# Mutating a helical minibinder against an HrcA C-terminal domain protein

The starting design was a 75-residue minibinder that lay with its first two helices against the target, a heat-inducible transcription repressor HrcA C-terminal domain-containing protein from the Parcubacteria group. All structures and binding outcomes described here came from computation, and none was measured.

Target sequence: MLTQRQQTILNILVHEYIKVAEPVSSQLLAEQYDFGIHRAMIRREMRELASQGYLSQPHTSAGKVPTDKGYRFVVDAIMREKTNQSYAAEMWEAIQQEYRATKTLKTLHFLTRSVAEASSAFALGYLKSEQMAWREGWEEILREPELKDPDCVNRFIKILDKIEDGLAEMKTPATIQVYIGEENPFVKADDFSTLIVGFRPAGEQKGVLAIIGPKRMPYERNIKLMASLSCFINSLQ

Starting binder sequence: SWILILIRHALSRIKNQEDPDFREYLIDSYSRAFGKYFEETNPEIGEILKELMKKLKKGEITADEVLEILEKLIQ

Backbone model:
Amino acid sequence: MLTQRQQTILNILVHEYIKVAEPVSSQLLAEQYDFGIHRAMIRREMRELASQGYLSQPHTSAGKVPTDKGYRFVVDAIMREKTNQSYAAEMWEAIQQEYRATKTLKTLHFLTRSVAEASSAFALGYLKSEQMAWREGWEEILREPELKDPDCVNRFIKILDKIEDGLAEMKTPATIQVYIGEENPFVKADDFSTLIVGFRPAGEQKGVLAIIGPKRMPYERNIKLMASLSCFINSLQ
Amino acid sequence: SWILILIRHALSRIKNQEDPDFREYLIDSYSRAFGKYFEETNPEIGEILKELMKKLKKGEITADEVLEILEKLIQ
């Protein structure tokens, strides 16, 4: 069981790592935040977090980075927060206009692309009744260093294929699902996290929307986005 | 190069898509994505890609022919 201070340090360390993508030192934390303790105590709390499996150290003299368990702790805390303000009103308004105009598969395409843009991640939209999938966000994911080399690109394409197969077979989830790295039930996706929501855009039609991005994705923003999507789609009925 | 791997994947999906409306969606989606990439890295290749994808959409050129041309331009 983590102490309150340990939880605060872990949350802040994860946020810093997501922002900068560099191992986080006790010095950086002490300089930028006030935990009510000296730097030496922050360093000790970070070592305790690492011993409990929430953090790891890439090299002996480096700062610390989150593990999958560290990310899971932060994600679970975000998921427990009710009433997230999601403003994305301009995006939802545009999707609503598309839905009124066509009420067709074109709306799912527009939704998938809009989510990819808003999340800065790759998005998969799957409509079960049509057995059709949209893949959007190549321009977003191409900025990620995880795709800067041919072996990583081939592996990413394979991961997408396996996730798409999984979306086709899974039951439409009632709540947002978050899979971090090795938690992925469809494929070994060590470097990526997947967020999944279910939706019903036209009554009995069932769909699933997923985003796939690096494990250091901005979970708070992306979870709020995907949760607001679920609420928005339910309002279109 | 790694961008060619993505281009080969995209053109293979287009080639294998039997539904003309969904094939058009794939062409439009990939044309947009690769166009944005080359806009920053090589605008001349970006313009050529845009024209090749238009011809592909019209059926004036095959996916294999598009790939052949792009492979020569990008290495």
């Amino acid at each position: 069981m983590l102490t309150q201070r340990q939880q605060t340090i872990l949350n802040i360390l994860v946020h810093e790592y997501i922002k900068v993508a560099e191992p986080v030192s006790s010095q950086l934390l002490a300089e930028q935040y006030d935990f009510g303790i000296h730097r030496a105590m922050i360093r000790r709390e970070m070592r305790e977090l690492a011993s409990q499996g929430y953090l790891s150290q890439p090299h002996t003299s480096a700062g610390k980075v989150p593990t999958d368990k560290g990310y899971r702790f932060v994600v679970d805390a975000i998921m427990r927060e009710k009433t997230n303000q999601s403003y994305a009103a301009e995006m939802w308004e545009a999707i609503q206009q598309e839905y009124r105009a066509t009420k067709t598969l074109k709306t799912l395409h527009f939704l998938t692309r809009s989510v990819a843009e808003a999340s800065s991640a790759f998005a998969l939209g799957y409509l079960k009744s049509e057995q059709m999938a949209w893949r959007e966000g190549w321009e977003e994911i191409l900025r990620e260093p995880e795709l800067k080399d041919p072996d990583c690109v081939n592996r990413f394409i394979k991961i997408l294929d396996k996730i798409e197969d999984g979306l086709a077979e899974m039951k439409t989830p009632a709540t947002i699902q978050v899979y971090i790295g090795e938690e992925n039930p469809f494929v070994k996706a060590d470097d990526f996290s997947t967020l999944i929501v279910g939706f019903r855009p036209a009554g009995e039609q069932k769909g699933v929307l997923a985003i796939i991005g690096p494990k250091r994705m901005p979970y708070e923003r992306n979870i709020k986005l995907m949760a607001s999507l679920s609420c928005f789609i339910n309002s279109l009925q | 190069s790694w961008i060619l791997i993505l281009i080969r994947h995209a053109l293979s999906r287009i080639k294998n898509q039997e539904d003309p409306d969904f094939r058009e969606y794939l062409i439009d989606s990939y044309s947009r994505a690769f166009g944005k990439y080359f806009e920053e890295t090589n605008p001349e290749i970006g313009e050529i890609l845009k024209e090749l994808m238009k011809k592909l959409k019209k059926g004036e050129i095959t996916a294999d022919e598009v790939l052949e041309i792009l492979e020569k331009l990008i290495q």

On binder helix 1, Trp2, Ile5, Leu6 and His9 covered a largely hydrophobic stretch of the target that included Trp138, Leu142, Pro150, Val153 and Ile157. From helix 2, Phe22 and Tyr25 met the target strand around Trp134, while Tyr30 and Ala33 rested against Trp138. Further helix 2 contacts ran from Arg32 to target Glu136 and Glu139, Lys36 to Glu139, and Tyr37 to Leu142.

Each variant carried one binder mutation and was compared with the reference, meaning the best design up to that point.

## Leu26Glu

Leu26Glu, in helix 2, ranked better than the starting design and became the reference. Neither side chain made steady contact with the target, and neighbouring Tyr25 lost its hydrogen bond to the backbone of target Arg135. The contacts therefore did not explain the gain.

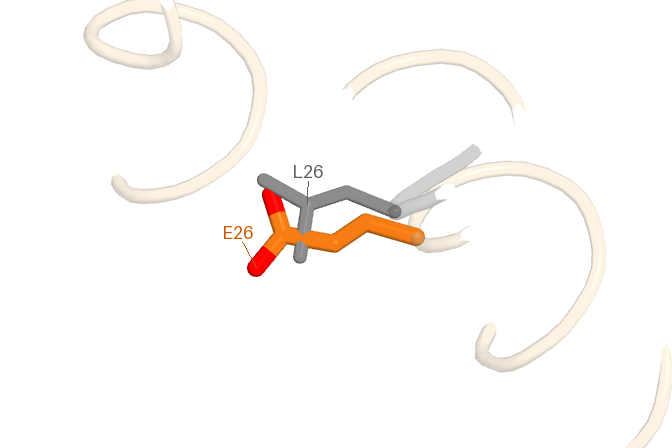
Leu26Glu, with the old side chain gray and the new one orange; target residues are blue in these close-ups, but none is near enough to appear here. The close-ups each come from a single predicted structure, whose polar contacts are dashed; a bond that most other predictions lack is treated as absent in the text.

## Ala10Val

The predicted effect of Ala10Val was positive, and the mutation was kept. Alanine at this helix 1 position had no lasting target contact, whereas valine packed against target Trp138. Its extra methyl groups probably filled space beside the indole ring, adding nonpolar contact without much bulk.

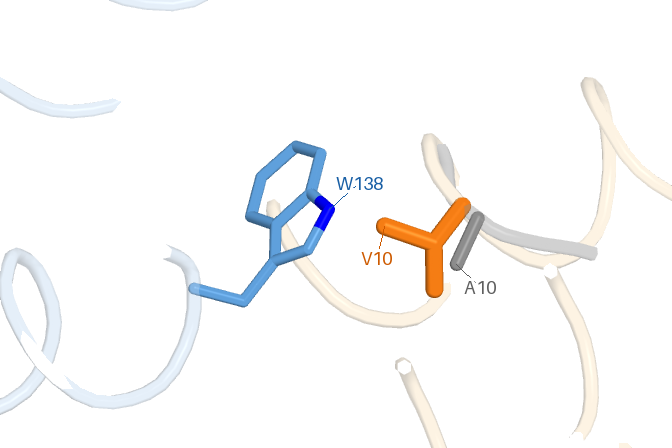
Ala10Val and target Trp138.

## Phe22Met

Phe22Met left predicted binding essentially unchanged, so phenylalanine stayed. The ring had lain against target Met132 and Trp134, while methionine touched His109 instead. This part of helix 2 seemed able to trade one modest contact for another.

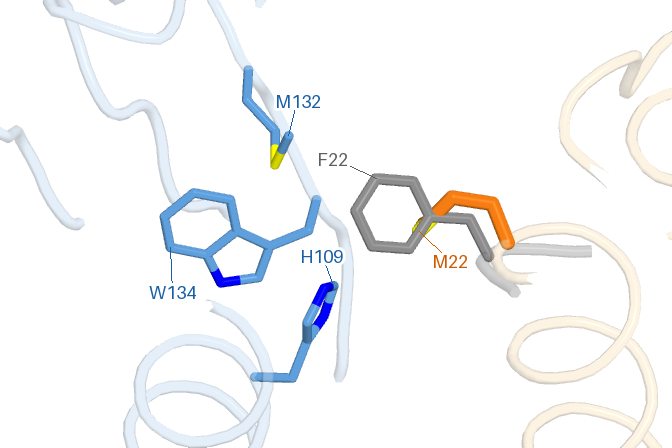
Phe22Met with target His109, Met132 and Trp134.

## Lys36Gln

Lys36Gln ranked about level with the reference and was not adopted. The helix 2 lysine had formed a salt bridge with target Glu139 but also sat near the positive Arg143. Glutamine only grazed both. Giving up an attraction and a repulsion together may have roughly cancelled out.

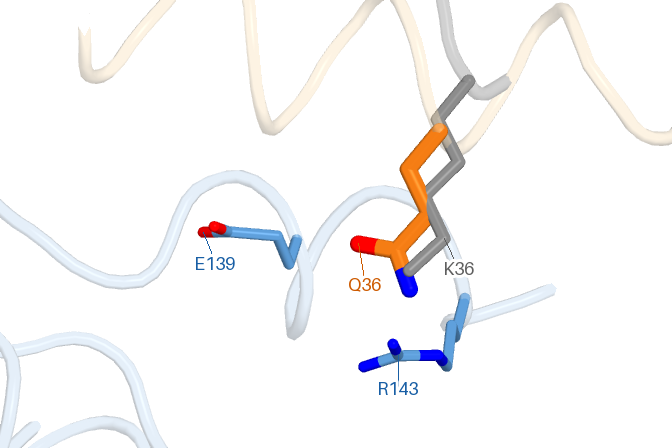
Lys36Gln with target Glu139 and Arg143.

## His9Tyr

With His9Tyr, predicted binding improved, and this variant became the reference. Histidine had hydrogen-bonded to target Arg135 and packed on Ile157. Tyrosine preserved both interactions, added a hydrogen bond to Asp161, and also packed against Trp138 and Leu160. A larger aromatic ring with a hydroxyl at its tip appeared well matched to a hydrophobic patch bordered by charged residues.

Elsewhere, binder Tyr25 recovered its hydrogen bond to the Arg135 backbone, and Trp2 exchanged contact with target Asp149 for Leu147.

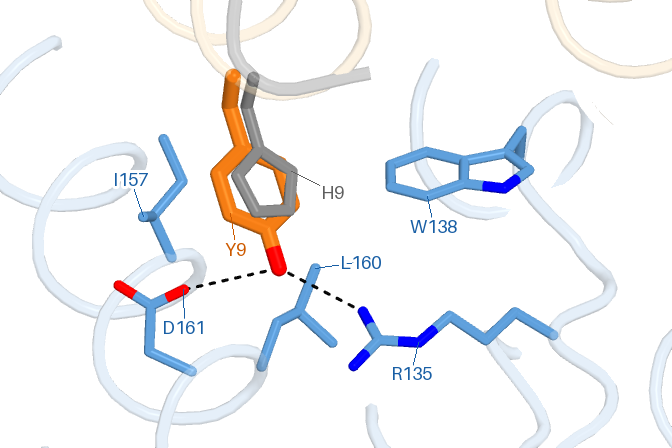
His9Tyr with target Arg135, Trp138, Ile157, Leu160 and Asp161.

## Tyr25Gln

Tyr25Gln made little difference to the ranking, and the reference stood. Tyrosine had packed against target His109, Trp134 and Glu136, with hydrogen bonds to Glu136 and the Arg135 backbone. Glutamine touched only His109, to which it also hydrogen-bonded. Either that new bond compensated, or the tyrosine's many contacts were worth less than they looked.

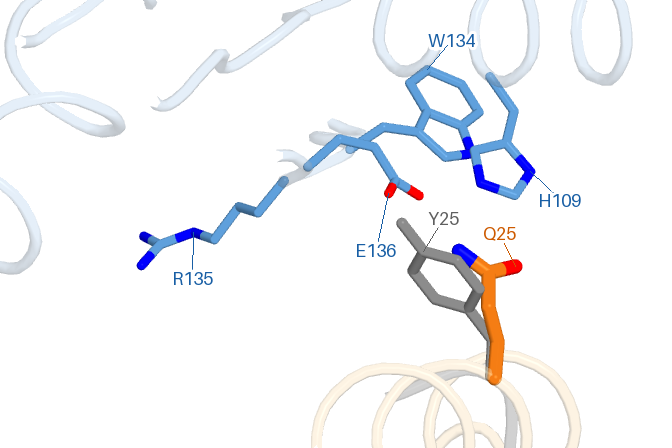
Tyr25Gln with target His109, Trp134, Arg135 and Glu136.

## Tyr9Gln

Tyr9Gln ranked far worse and was discarded. Glutamine held on to target Ile157 but lost the hydrogen bonds to Arg135 and Asp161 and the packing on Trp138 and Leu160. Binder Tyr25 also lost its bond to the Arg135 backbone.

New contacts elsewhere, including a salt bridge from binder Arg13 to target Glu164 and a hydrogen bond from binder Ser29 to Glu136, did not make up for this. Taken with the histidine result, this suggested that position 9 needed both a broad ring and polar reach.

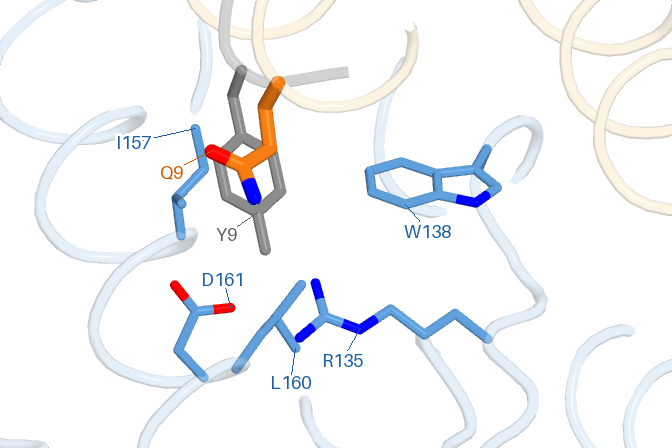
Tyr9Gln with target Arg135, Trp138, Ile157, Leu160 and Asp161.

## Lys36Asn

The predicted effect of Lys36Asn was neutral, and lysine was retained. In this reference, lysine packed on target Glu139 and remained near Arg143. Asparagine kept that packing and added a hydrogen bond to Glu139, while binder Ile3 and Tyr37 gained contact with Leu142. As with glutamine, the positive charge seemed dispensable.

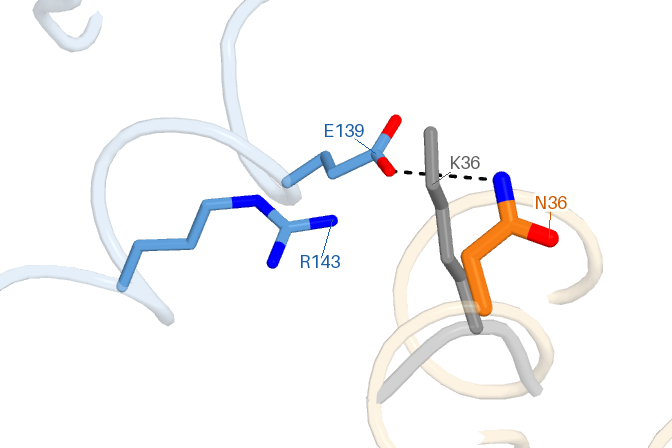
Lys36Asn with target Glu139 and Arg143.

## Trp2Tyr

Trp2Tyr reduced predicted binding, so tryptophan remained. Near the start of helix 1, the indole had spanned target Leu142, Leu147, Lys148, Pro150 and Val153. Tyrosine no longer reached Leu142 or Val153, which suggested that a single ring was too small for this hydrophobic site. Binder Tyr37 gained packing on Leu142, and Tyr25 lost its packing on Glu136.

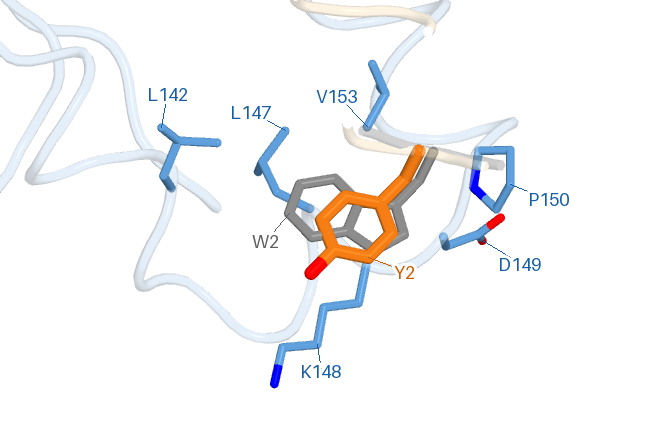
Trp2Tyr with target Leu142, Leu147, Lys148, Asp149, Pro150 and Val153.

## Phe22Met with Tyr9 present

Phe22Met, now in the Tyr9 background, again ranked about the same and was left out. Phenylalanine's packing on target Met132 and Trp134 gave way to faint contact with Met132 and Ala133. Since methionine made no real replacement contact this time, the ring probably contributed little.

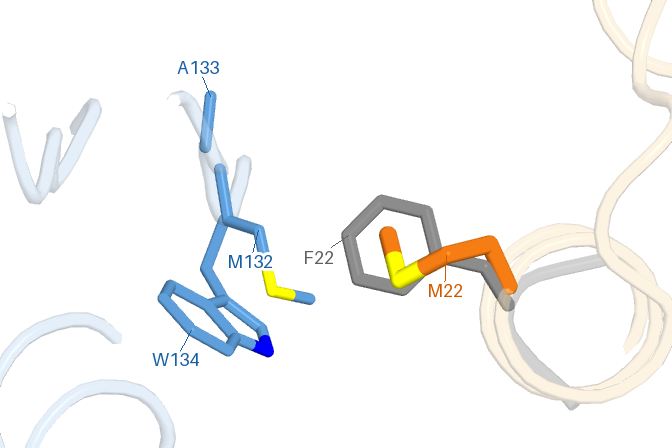
Phe22Met with target Met132, Ala133 and Trp134.

## Ile3Val

Predicted binding held steady with Ile3Val, which was not carried forward. The helix 1 isoleucine had only brushed target Leu142, and the shorter valine had no consistent contact. There was apparently little to lose at this edge of the interface.

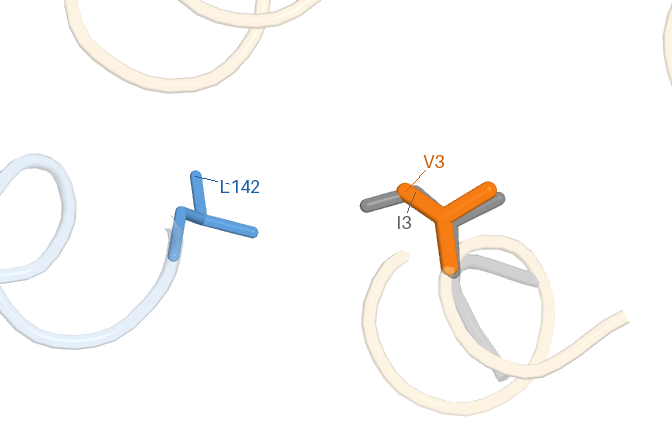
Ile3Val and target Leu142.

## Arg32His

Arg32His had no appreciable predicted effect, leaving the reference as it was. By this stage, the helix 2 arginine no longer showed its starting salt bridges and simply lay near target Arg113, a like charge. Histidine removed that pairing and hydrogen-bonded to Glu139, but such a bond may gain little over hydrogen bonding to water.

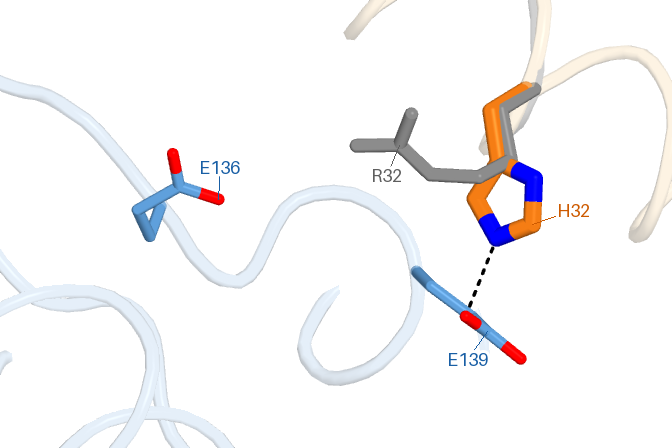
Arg32His with target Glu136 and Glu139.

## Tyr25Arg

The predicted effect of Tyr25Arg was negative, and it was dropped. Arginine kept only the packing on target His109, losing the contacts with Trp134, Arg135 and Glu136. Binder Tyr9 shifted its packing from Leu160 to Asp161, and Leu6 gained contact with Trp138 and Leu142.

Glutamine had given up the same tyrosine contacts without penalty, so their loss alone was an unlikely cause. Arginine lacked glutamine's hydrogen bond to His109, and its positive charge may have been unwelcome near target Arg135.

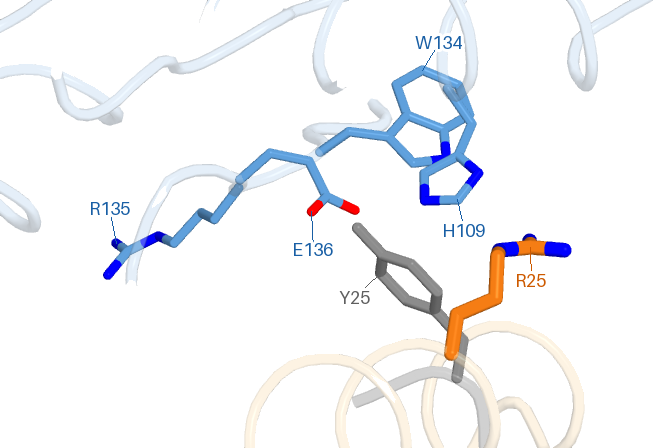
Tyr25Arg with target His109, Trp134, Arg135 and Glu136.

## Arg32Gln

Arg32Gln ranked neither better nor worse, so arginine stayed. Glutamine removed the like-charge pairing with target Arg113 and made only a glancing contact with Glu139. Together with the histidine variant, this implied that the repulsion cost little.

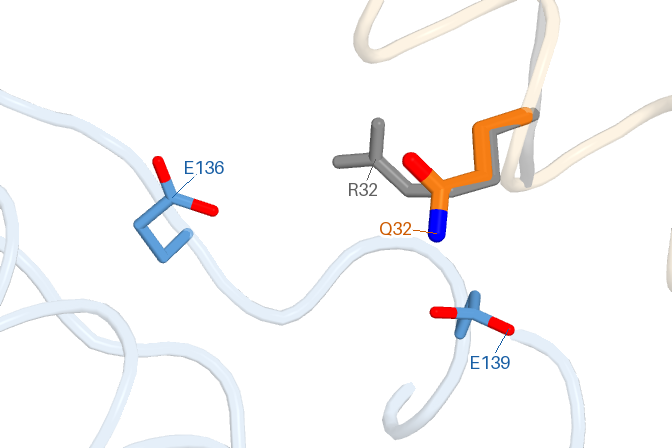
Arg32Gln with target Glu136 and Glu139.

## Tyr37Ile

Tyr37Ile sharply reduced predicted binding and was rejected. The local contact did not explain this, since tyrosine had hardly touched target Leu142 and isoleucine packed against it.

Helix 1, however, changed its fit. Trp2 lost target Leu147 and Lys148, and Ile5 lost Pro150. New contacts from binder Leu6 to Trp138, Arg13 to Glu164 and Phe22 to His109 did not compensate. The tyrosine on helix 2 may have helped hold helix 1 in position in a way the smaller, β-branched isoleucine could not.

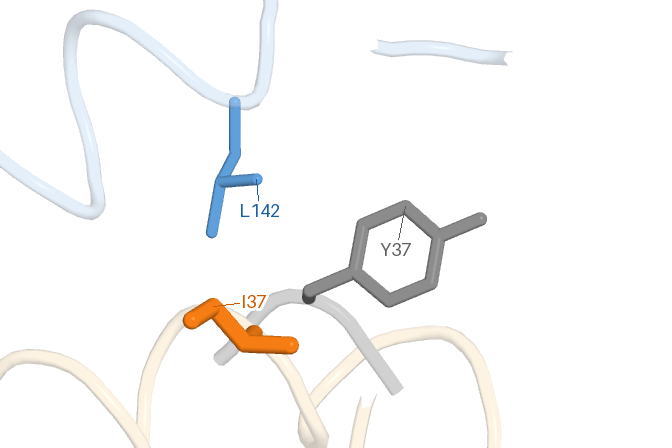
Tyr37Ile and target Leu142.

## Phe22Leu

Phe22Leu produced no clear change in predicted binding and was not kept. Leucine lost the packing on target Met132 and Trp134 and made no stable contact of its own. Nearby, binder Tyr25 gained a hydrogen bond to His109 and stopped packing on Glu136. Like methionine, leucine pointed to a tolerant position.

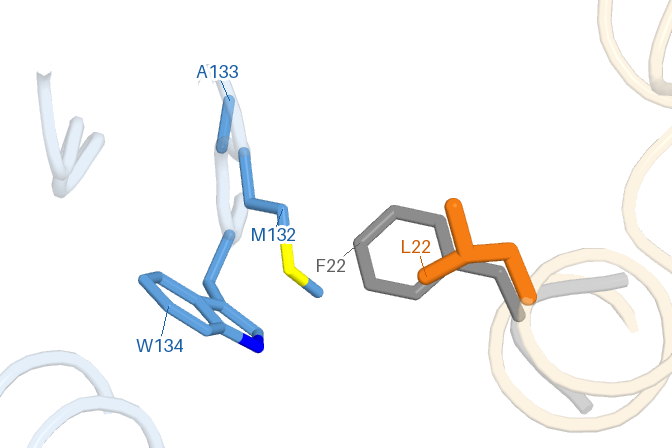
Phe22Leu with target Met132, Ala133 and Trp134.

## The final design

The best design combined Leu26Glu, Ala10Val and His9Tyr. It ranked far better than the start, and its interface was predicted with confidence.

Final binder sequence: SWILILIRYVLSRIKNQEDPDFREYEIDSYSRAFGKYFEETNPEIGEILKELMKKLKKGEITADEVLEILEKLIQ

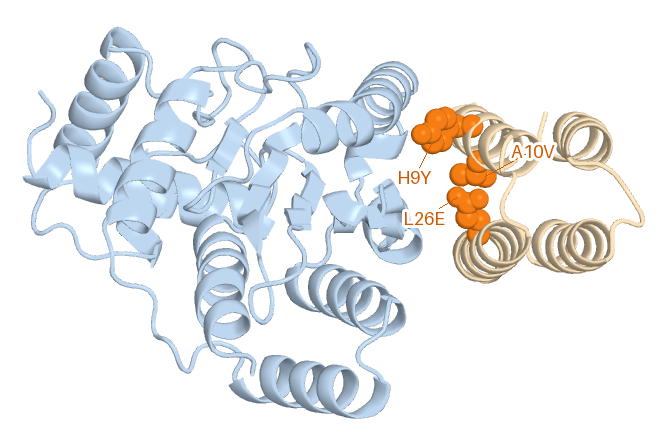
The final complex, with the target pale blue, the binder pale orange, and side chains that differ from the start shown as orange spheres.

## What this target wants from a binder

The predictions favored an interface built around helix 1. Position 2 did best with tryptophan, broad enough to cover target Leu142 through Val153. Position 9 favored tyrosine, packing on Trp138, Ile157 and Leu160 while hydrogen-bonding to Arg135 and Asp161. At position 10, valine against Trp138 was preferred to alanine. Binder Ile5 and Leu6 lined the same hydrophobic surface, though neither was mutated.

On helix 2, the predictions favored glutamate over leucine at 26 and tyrosine over isoleucine at 37, apparently for indirect reasons. Position 25 accepted tyrosine or glutamine, both neutral hydrogen-bonding side chains. Positions 3, 22, 32 and 36 tolerated every replacement tried, without gain.

The changes to avoid, by these predictions, were glutamine at 9 and isoleucine at 37 above all, followed by tyrosine at 2 and arginine at 25.